# Nanobody variants against a ClpS adaptor protein

The target is an adaptor protein ClpS core domain-containing protein.

Target sequence: MTVKVANKVETSSTVFQPKKYNVVFHNDNKTTMEFVMQLLVYIYDYDASSAYNTMMEVHERGAKIVGSYTKEIAESKQSKSVQLAINNGYPDFKVTVEES

Starting nanobody, numbered sequentially along the chain: ELQLVESGGGLVQAGGSLTVSCAASGRSISDVNNAWSRQAPGKERELVAGITLLGLIHYADTVKGRFTISRDNAKNTLYLQMNSLKPEDTAMYYCAAVYFIIGFSYDEADYWGQGTQVTVSG

Structure prediction before any mutation:
């Protein structure tokens, strides 16, 4: 599975706009839809409907930005997502942090 | 924060029926995996029934065919309909909510209710 180019939106201002980083989920054939929804609800505060729609987009499009945060928060959420995936038997599930 | 309050317990004759309810507040019941567990005096808590985020349902073998788990999103309420009750079904019944489950394991639920007592007399 290849990483798709993340959509970059930069509301450029010289001051007071903290740089944002996109957390990106990548599709793979082994990670279940239910597991992806559980991550979205637990770590990214999705409701069930939004989690289902986003999970379907990851499946259908190969990758999806699931949230945009400051660098530290994005990296923390990515790390927790990967750790939970490994611990639940999905060591190949890929989550990246990409400058937006 | 999610809060869970059970109700509907009581005394019922063997062979009878009873529905217990679990009212949730703070978050939609459908945003988490849900379960009913029970604990009889002197016994360990055991899973009775669960329903996942995707709506996949599981029952313990001891209640399969007699109990039905369901939820009503408009009322933010989880239900357990219990038919053909036996004295062995006597227990405190607990509602549980869990962000992560594997294989319907609810032993370390994130939220538990206070419980509602069901007593089945023979």
């Amino acid at each position: 599975m290849t990483v798709k180019v993340a959509n970059k939106v930069e509301t450029s201002s010289t001051v007071f706009q903290p740089k944002k980083y996109n957390v990106v989920f990548h599709n793979d054939n082994k990670t279940t839809m239910e597991f992806v929804m559980q991550l979205l609800v637990y770590i990214y505060d999705y409701d069930a409907s939004s989690a289902y729609n986003t999970m379907m987009e990851v499946h259908e499009r190969g990758a999806k930005i699931v949230g945009s945060y400051t660098k530290e928060i994005a990296e923390s959420k990515q790390s927790k997502s990967v750790q939970l995936a490994i611990n639940n038997g999905y060591p190949d599930f890929k989550v990246t942090v990409e400058e937006s | 924060e999610l809060q869970l309050v059970e109700s509907g317990g009581g005394l019922v004759q063997a062979g009878g029926s009873l529905t217990v309810s679990c009212a949730a507040s703070g978050r939609s019941i459908s945003d988490v995996n849900n379960a009913w567990s029970r604990q009889a005096p002197g016994k360990e808590r055991e899973l009775v029934a669960g329903i996942t985020l995707l709506g996949l349902i599981h029952y313990a073998d001891t209640v399969k065919g007699r109990f039905t788990i369901s939820r009503d999103n408009a009322k933010n309420t989880l239900y357990l309909q219990m038919n053909s009750l036996k004295p062995e079904d006597t227990a405190m019944y607990y509602c549980a909510a869990v962000y992560f489950i594997i294989g319907f394991s609810y032993d370390e639920a994130d939220y538990w209710g206070q419980g509602t007592q069901v007593t089945v007399s023979g």

All structures and binding outcomes here are computed predictions, and none has been checked by experiment.

## Contacts across the three CDR loops

What does N33D+F100Y, in the binder's CDR1 and CDR3, do to the starting design?

Result: Predicted binding is greatly reduced. Originally, Asn33 hydrogen-bonds to target Gln38, and Phe100 lies against target Phe35, Gln38, Leu39, Tyr42 and Leu84. The variant cannot be placed reliably on the target. A hydroxyl may suit that largely nonpolar patch poorly, but the new charge at 33 could also be responsible. The starting design remains the baseline.

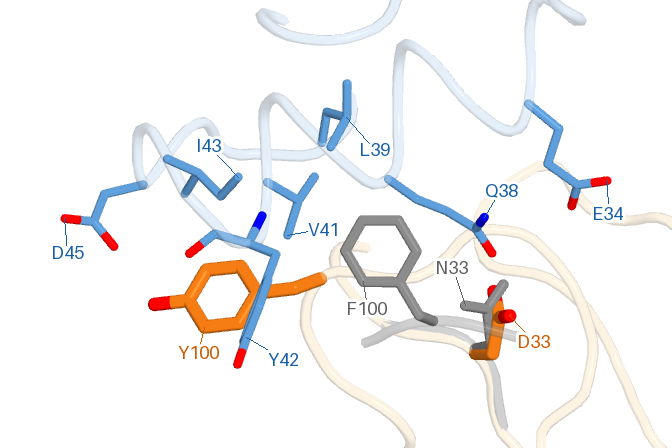
N33D+F100Y laid onto the baseline pose, with old side chains gray, new ones orange, and target residues including Gln38, Leu39 and Tyr42 blue. Here and below, any dashes link polar atoms that lie close in one sampled model; a bond that most other predictions lack is treated as absent in the text.

How does L53D+I101N, in CDR2 and CDR3, fare?

Result: This is a much poorer predicted binder, with no dependable binding mode. In the baseline, Leu53 rests on target Met37 and Gln38, and Ile101 hydrogen-bonds to that glutamine through its backbone. Burying aspartate against methionine is a plausible cost, although neither change is isolated.

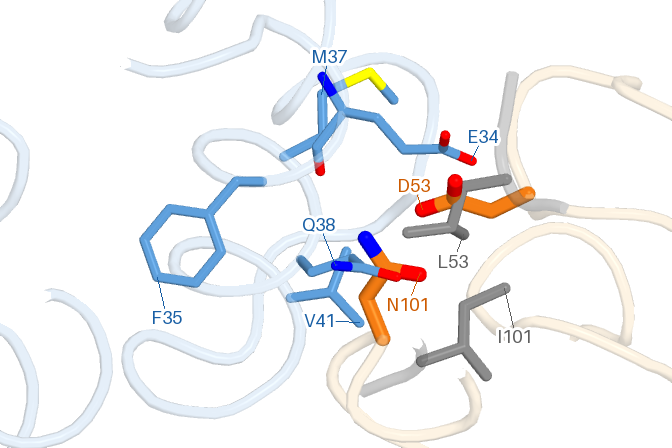
L53D+I101N overlaid on the baseline pose, near target Met37 and Gln38.

What follows from D31E+L54E, in CDR1 and CDR2?

Result: The pair is predicted to be very damaging. Asp31 normally touches target Asp47 and hydrogen-bonds to the Ala48 backbone, while Leu54 covers target Glu34, Met37 and Tyr52. No convincing complex emerges afterwards. Glu54 might be repelled by target Glu34, though the longer side chain at 31 may contribute.

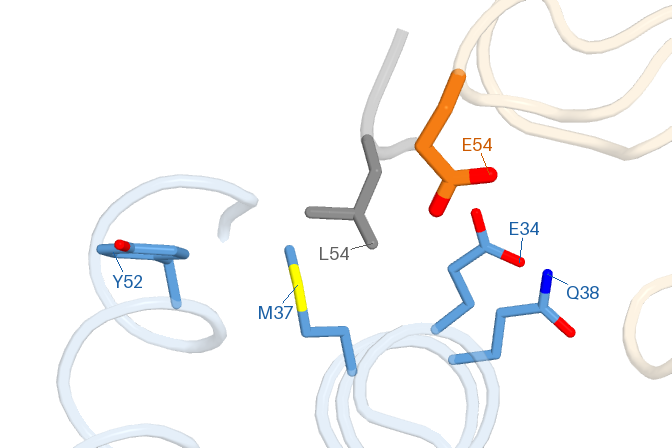
L54E beside target Glu34, Met37 and Tyr52.

## CDR1 and CDR2 at the acidic loop and nearby helices

What happens with R27G in CDR1?

Result: Predicted binding is reduced. Arg27 hydrogen-bonds to the backbone of target Tyr46, in a loop between Asp45 and Asp47, and the glycine variant's placement is uncertain. A long, positive side chain probably suits this acidic loop, and glycine offers neither reach nor charge.

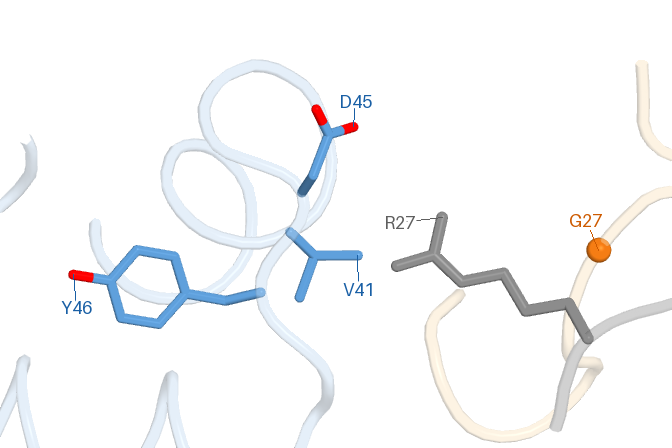
R27G with target Val41, Asp45 and Tyr46.

How does D31R+I102L, in CDR1 and CDR3, compare with the baseline?

Result: Predicted binding is essentially unchanged. Arg31 trades the aspartate's contacts with target Asp47 and Ala48 for packing against Val41 and Asp45, a salt bridge to Asp45 and a hydrogen bond to the Tyr46 backbone. However, binder Arg27 loses its own bond to that backbone, and Thr52 and Leu53 lose packing against target Glu34 and Met37, respectively. Leu102 only grazes target Asn88, where Ile102 sits snugly. Gains and losses appear to cancel, and neither change is kept.

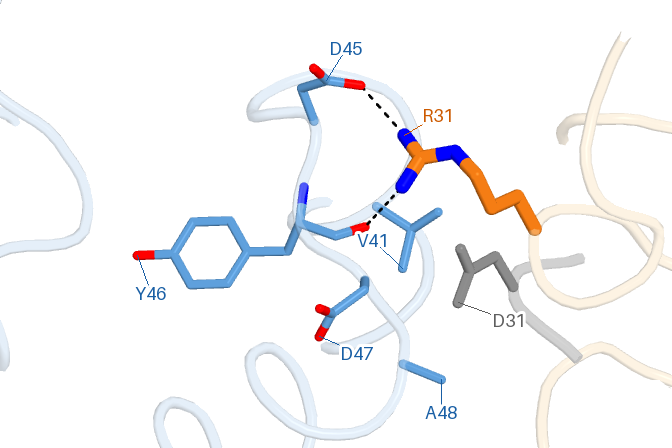
D31R among target Val41, Asp45, Tyr46, Asp47 and Ala48.

What is the effect of L54K in CDR2?

Result: The variant is a far poorer predicted binder. Leucine's packing against target Glu34, Met37 and Tyr52 gives way to an unresolved pose, even though lysine could in principle pair with the glutamate. Variants with either charge at 54 fare badly, suggesting that nonpolar cover matters more here than charge pairing.

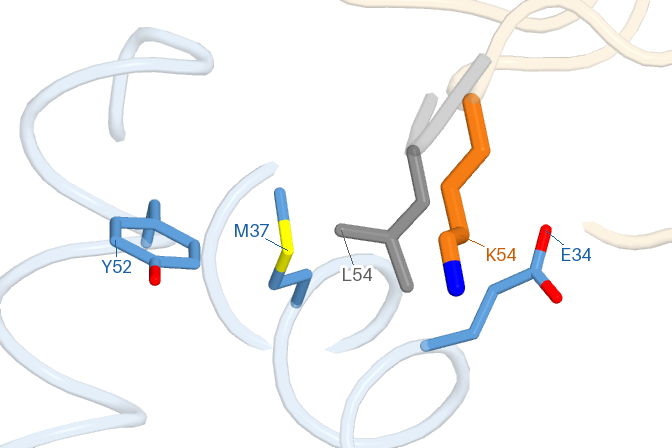
L54K next to target Glu34, Met37 and Tyr52.

What about D31S+T52I, in CDR1 and CDR2?

Result: Predicted binding is sharply reduced, and no reliable complex is found. Serine may be too short to reproduce Asp31's contacts with target Asp47 and Ala48. Thr52 both touches and hydrogen-bonds to target Glu34, and isoleucine has no hydroxyl to offer a carboxylate. Either loss could explain the outcome.

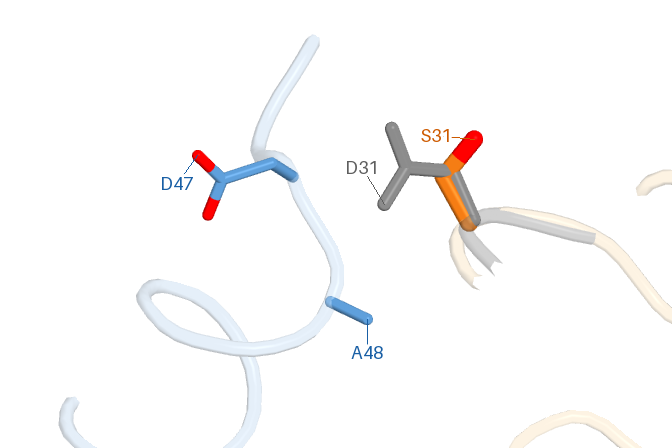
D31S superimposed on the baseline pose, by target Asp47 and Ala48.

How do the adjacent CDR2 changes L53I+L54M perform?

Result: Predicted binding is improved, and this variant becomes the baseline. Leu53 touches target Met37 and Gln38, whereas Ile53 meets Met37, Val41 and Ala48. Met54 keeps the leucine's contacts with target Glu34 and Met37 and exchanges Tyr52 for Met33. Both positions stay hydrophobic, and their new shapes seem to fit the helical surface better, though the credit cannot be divided.

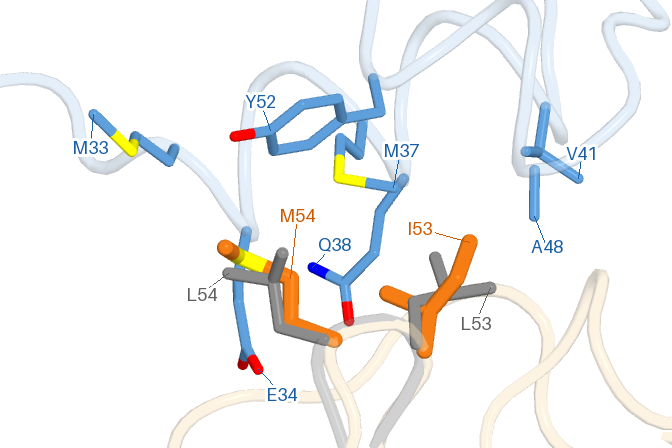
L53I+L54M with target residues including Met33, Met37, Val41 and Ala48.

On this baseline, what does R27N in CDR1 do?

Result: The change is predicted to be damaging. Arg27 now makes a salt bridge with target Asp45 as well as its bond to the Tyr46 backbone, while the Asn27 variant has no clear pose. Asparagine can form hydrogen bonds but, like glycine, presumably lacks the length and charge for this site.

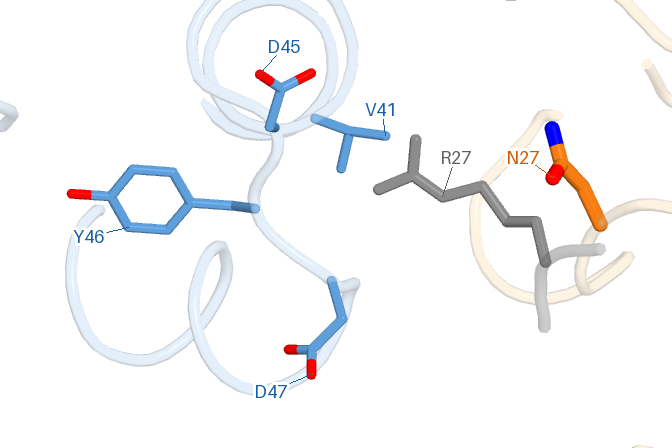
R27N near target Asp45, Tyr46 and Asp47.

## CDR3 on the helical face

What comes of Y99H in CDR3?

Result: It gives a poorer predicted binder. Tyr99 spans target Val41 and Tyr42, but the smaller, more polar histidine reaches only Tyr42. Binder Met54 gains a backbone hydrogen bond to target Glu34, yet Arg27 loses both links to the acidic loop. The larger ring may help seat the nanobody.

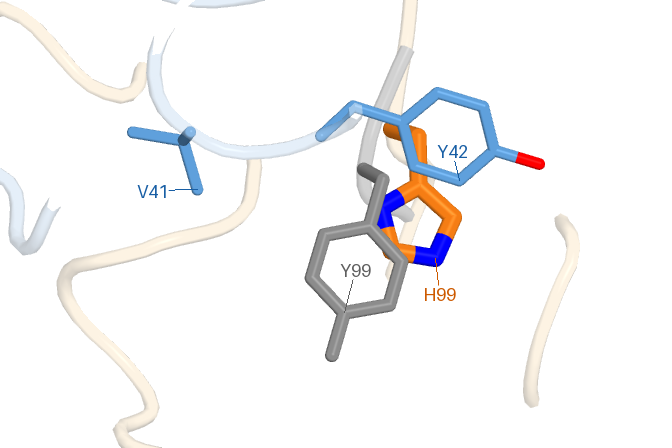
Y99H against target Val41 and Tyr42.

How does the design respond to F100D+I101T in CDR3?

Result: Predicted binding is heavily reduced, leaving no trustworthy pose. In this baseline, Phe100 contacts target Phe35, Gln38, Leu39 and Leu84, and Ile101 bonds through its backbone to Gln38. Threonine could in principle keep that bond, so burying Asp100's charge is the likelier problem, though the pair cannot prove it.

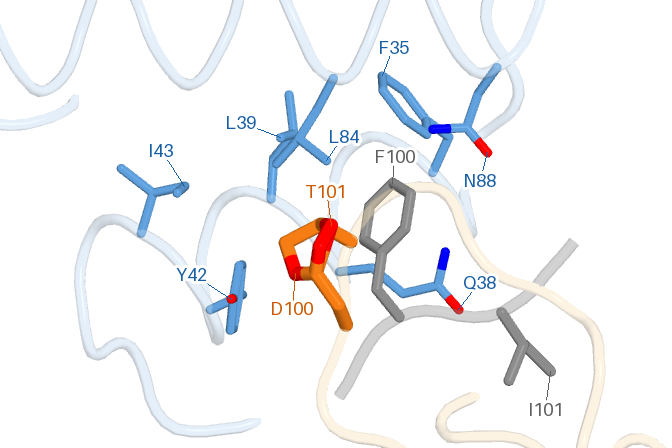
F100D+I101T laid onto the baseline pose, near target Phe35, Gln38, Leu39 and Leu84.

And what does F100I do on its own?

Result: This is a much better predicted binder, and the baseline now carries L53I+L54M+F100I. Ile100 retains the contacts with target Phe35, Gln38 and Leu39, and touches Tyr42 instead of Leu84. A compact, branched hydrophobe may fit against the helix more comfortably than a flat ring, although this modest exchange does not explain the size of the gain.

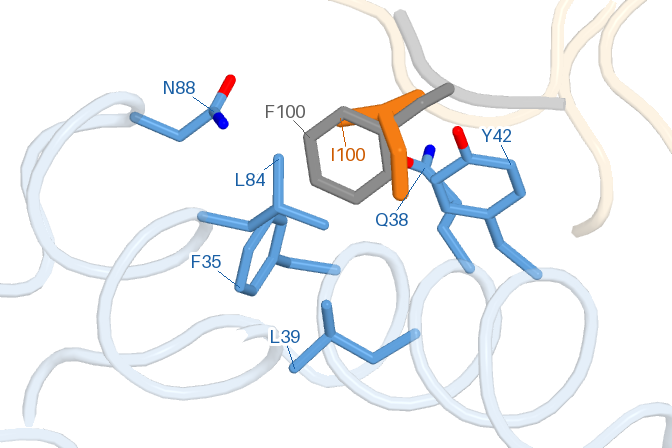
F100I among target Phe35, Gln38, Leu39, Tyr42 and Leu84.

## Around target Met37, Gln38 and Val41

Where does R27I+I53N, in CDR1 and CDR2, leave the design?

Result: The combination is predicted to be severely damaging, and the complex cannot be modelled with confidence. Isoleucine's side chain cannot replace Arg27's polar links to target Asp45 and Tyr46. Asparagine puts an amide where Ile53 meets target Met37 and Ala48. Both mismatches may contribute.

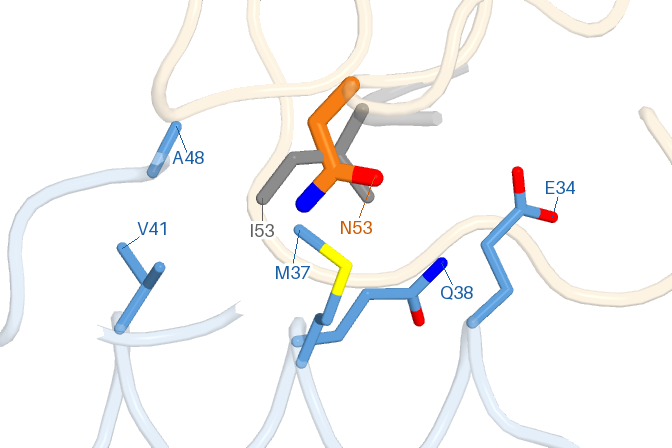
I53N overlaid on the baseline pose, by target Met37, Val41 and Ala48.

What does Y99H do with Ile100 beside it?

Result: Predicted binding is greatly reduced. His99 again keeps target Tyr42 and loses Val41, and binder Ile100 also loses its contact with target Leu39. This suggests that Tyr99 supports its neighbour's packing as well as providing its own.

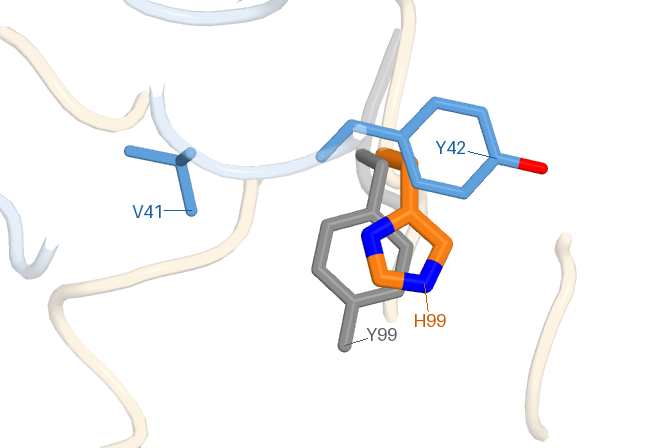
Y99H alongside target Val41 and Tyr42.

How does N33P+Y99H, in CDR1 and CDR3, turn out?

Result: It is a far poorer predicted binder. Pro33 presses against target Gln38, which Asn33 only brushes in this baseline. Binder Ile53 adds contact with that glutamine and a backbone hydrogen bond to target Glu34. His99 still misses target Val41, however, and the added contacts apparently do not compensate.

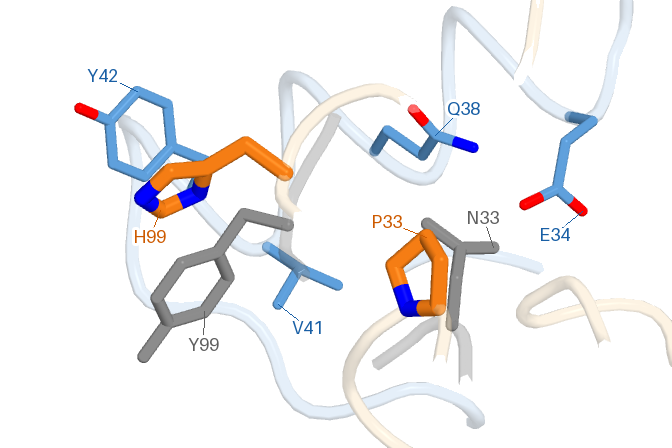
N33P+Y99H with target Glu34, Gln38, Val41 and Tyr42.

What is the outcome of I101V in CDR3?

Result: The change is predicted to be tolerated, but brings no clear gain and is not kept. Val101 makes the same backbone hydrogen bond to target Gln38 as isoleucine, which probably explains why a shorter side chain matters little. Binder Ile100 loses contact with target Leu39 here too, so that loss alone is unlikely to explain the effect of Y99H.

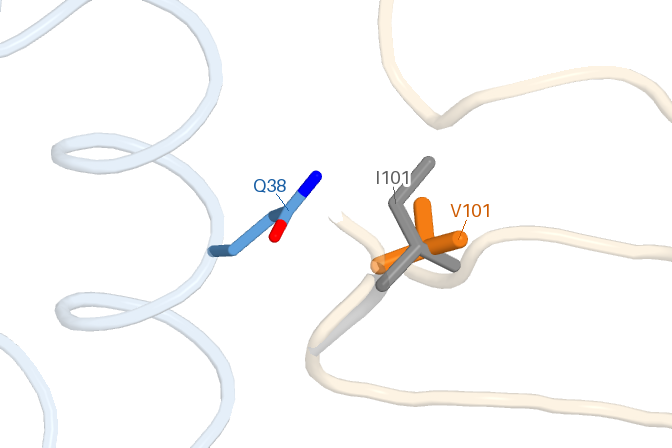
I101V beside target Gln38.

What does N34M+Y99H, in CDR1 and CDR3, bring?

Result: Predicted binding is strongly reduced, with no credible placement on the target. Binder Asn34 has no consistent target contact, so contacts do not reveal methionine's role. Replacing Tyr99, which covers target Val41 and Tyr42, is already very costly alone and could account for the outcome.

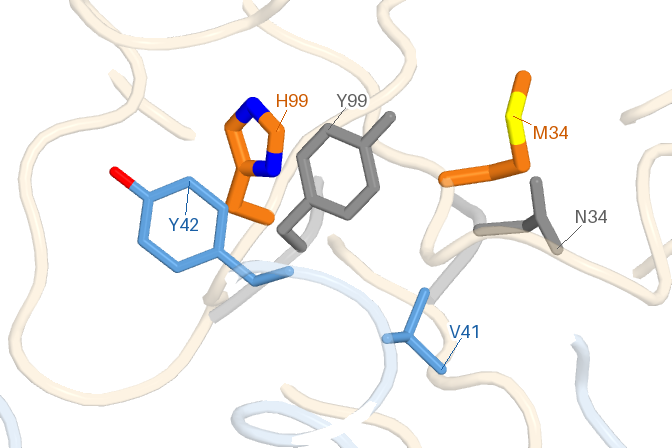
N34M+Y99H shown with target Val41 and Tyr42.

How do the CDR3 changes Y99H+I101V behave together?

Result: The pair is predicted to be damaging, though less so than Y99H alone on this baseline. Val101 preserves the backbone bond to target Gln38, while His99 holds Tyr42 but loses Val41. Binder Ile53 picks up target Gln38 and Val41, but Arg27 loses its links to target Asp45 and Tyr46, and Asp31 its packing against target Asp47. These contacts do not clearly explain the milder penalty.

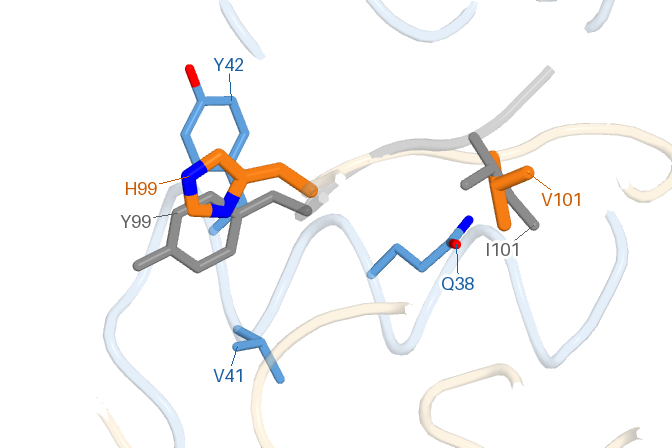
Y99H+I101V near target Gln38, Val41 and Tyr42.

What happens with I53E in CDR2?

Result: A much poorer predicted binder emerges, without a well-defined pose. Ile53 sits against target Met37 and Ala48, whose side chains offer a carboxylate no partner. The likely cost is stripping water from a polar group, which also fits the paired variants carrying Asp53 or Asn53.

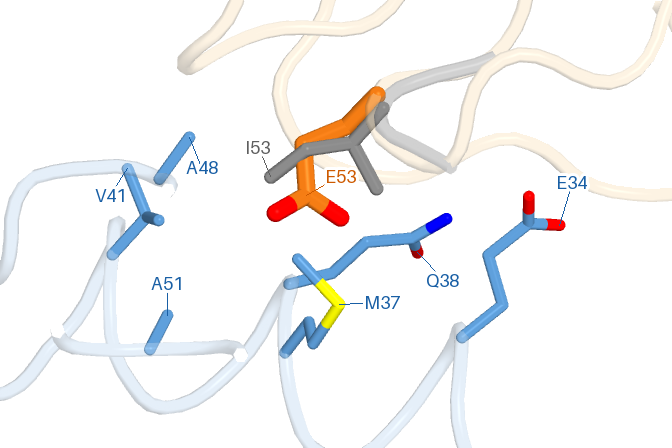
I53E superimposed on the baseline pose, near target Met37, Val41 and Ala48.

## The whole interface

The best design carries L53I+L54M+F100I. Its predicted binding is greatly improved over the start, and its interface is modelled with moderate confidence.

Final sequence: ELQLVESGGGLVQAGGSLTVSCAASGRSISDVNNAWSRQAPGKERELVAGITIMGLIHYADTVKGRFTISRDNAKNTLYLQMNSLKPEDTAMYYCAAVYIIIGFSYDEADYWGQGTQVTVSG

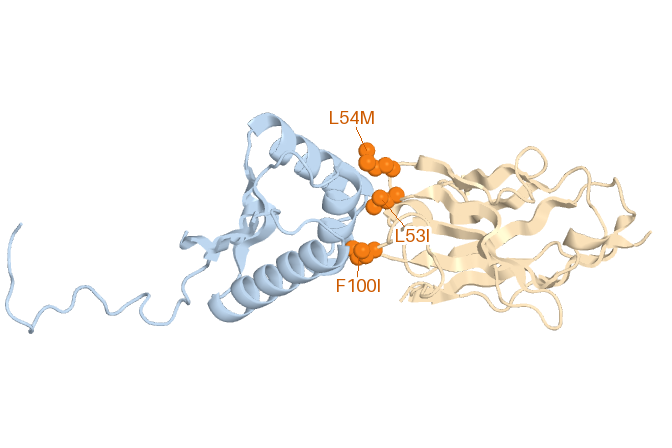
The final complex, with the target pale blue, the binder pale orange, and the side chains changed by L53I+L54M+F100I as orange spheres.

The predictions favor a binder that covers the target's helices with well-fitted hydrophobic side chains. In CDR2, that means isoleucine at 53 against target Met37 and Ala48, together with methionine at 54 against Met33, Glu34 and Met37. In CDR3, they favor tyrosine at 99 across target Val41 and Tyr42, and isoleucine at 100, the clearest single gain, against Phe35, Gln38, Leu39 and Tyr42. Binder Ile102 adds contact with target Asn88.

Polar contacts frame this patch. A long, positive arginine at 27 suits target Asp45 and the Tyr46 backbone. Binder Asp31 and Thr52 hydrogen-bond to target Ala48 and Glu34, respectively, though neither is tested alone. Position 101 reaches target Gln38 through its backbone and accepts isoleucine or valine.

The predictions disfavor charge at 53 or 54, histidine at 99 and short, neutral residues at 27. Polar groups at 100 also look risky, although that evidence comes only from paired changes.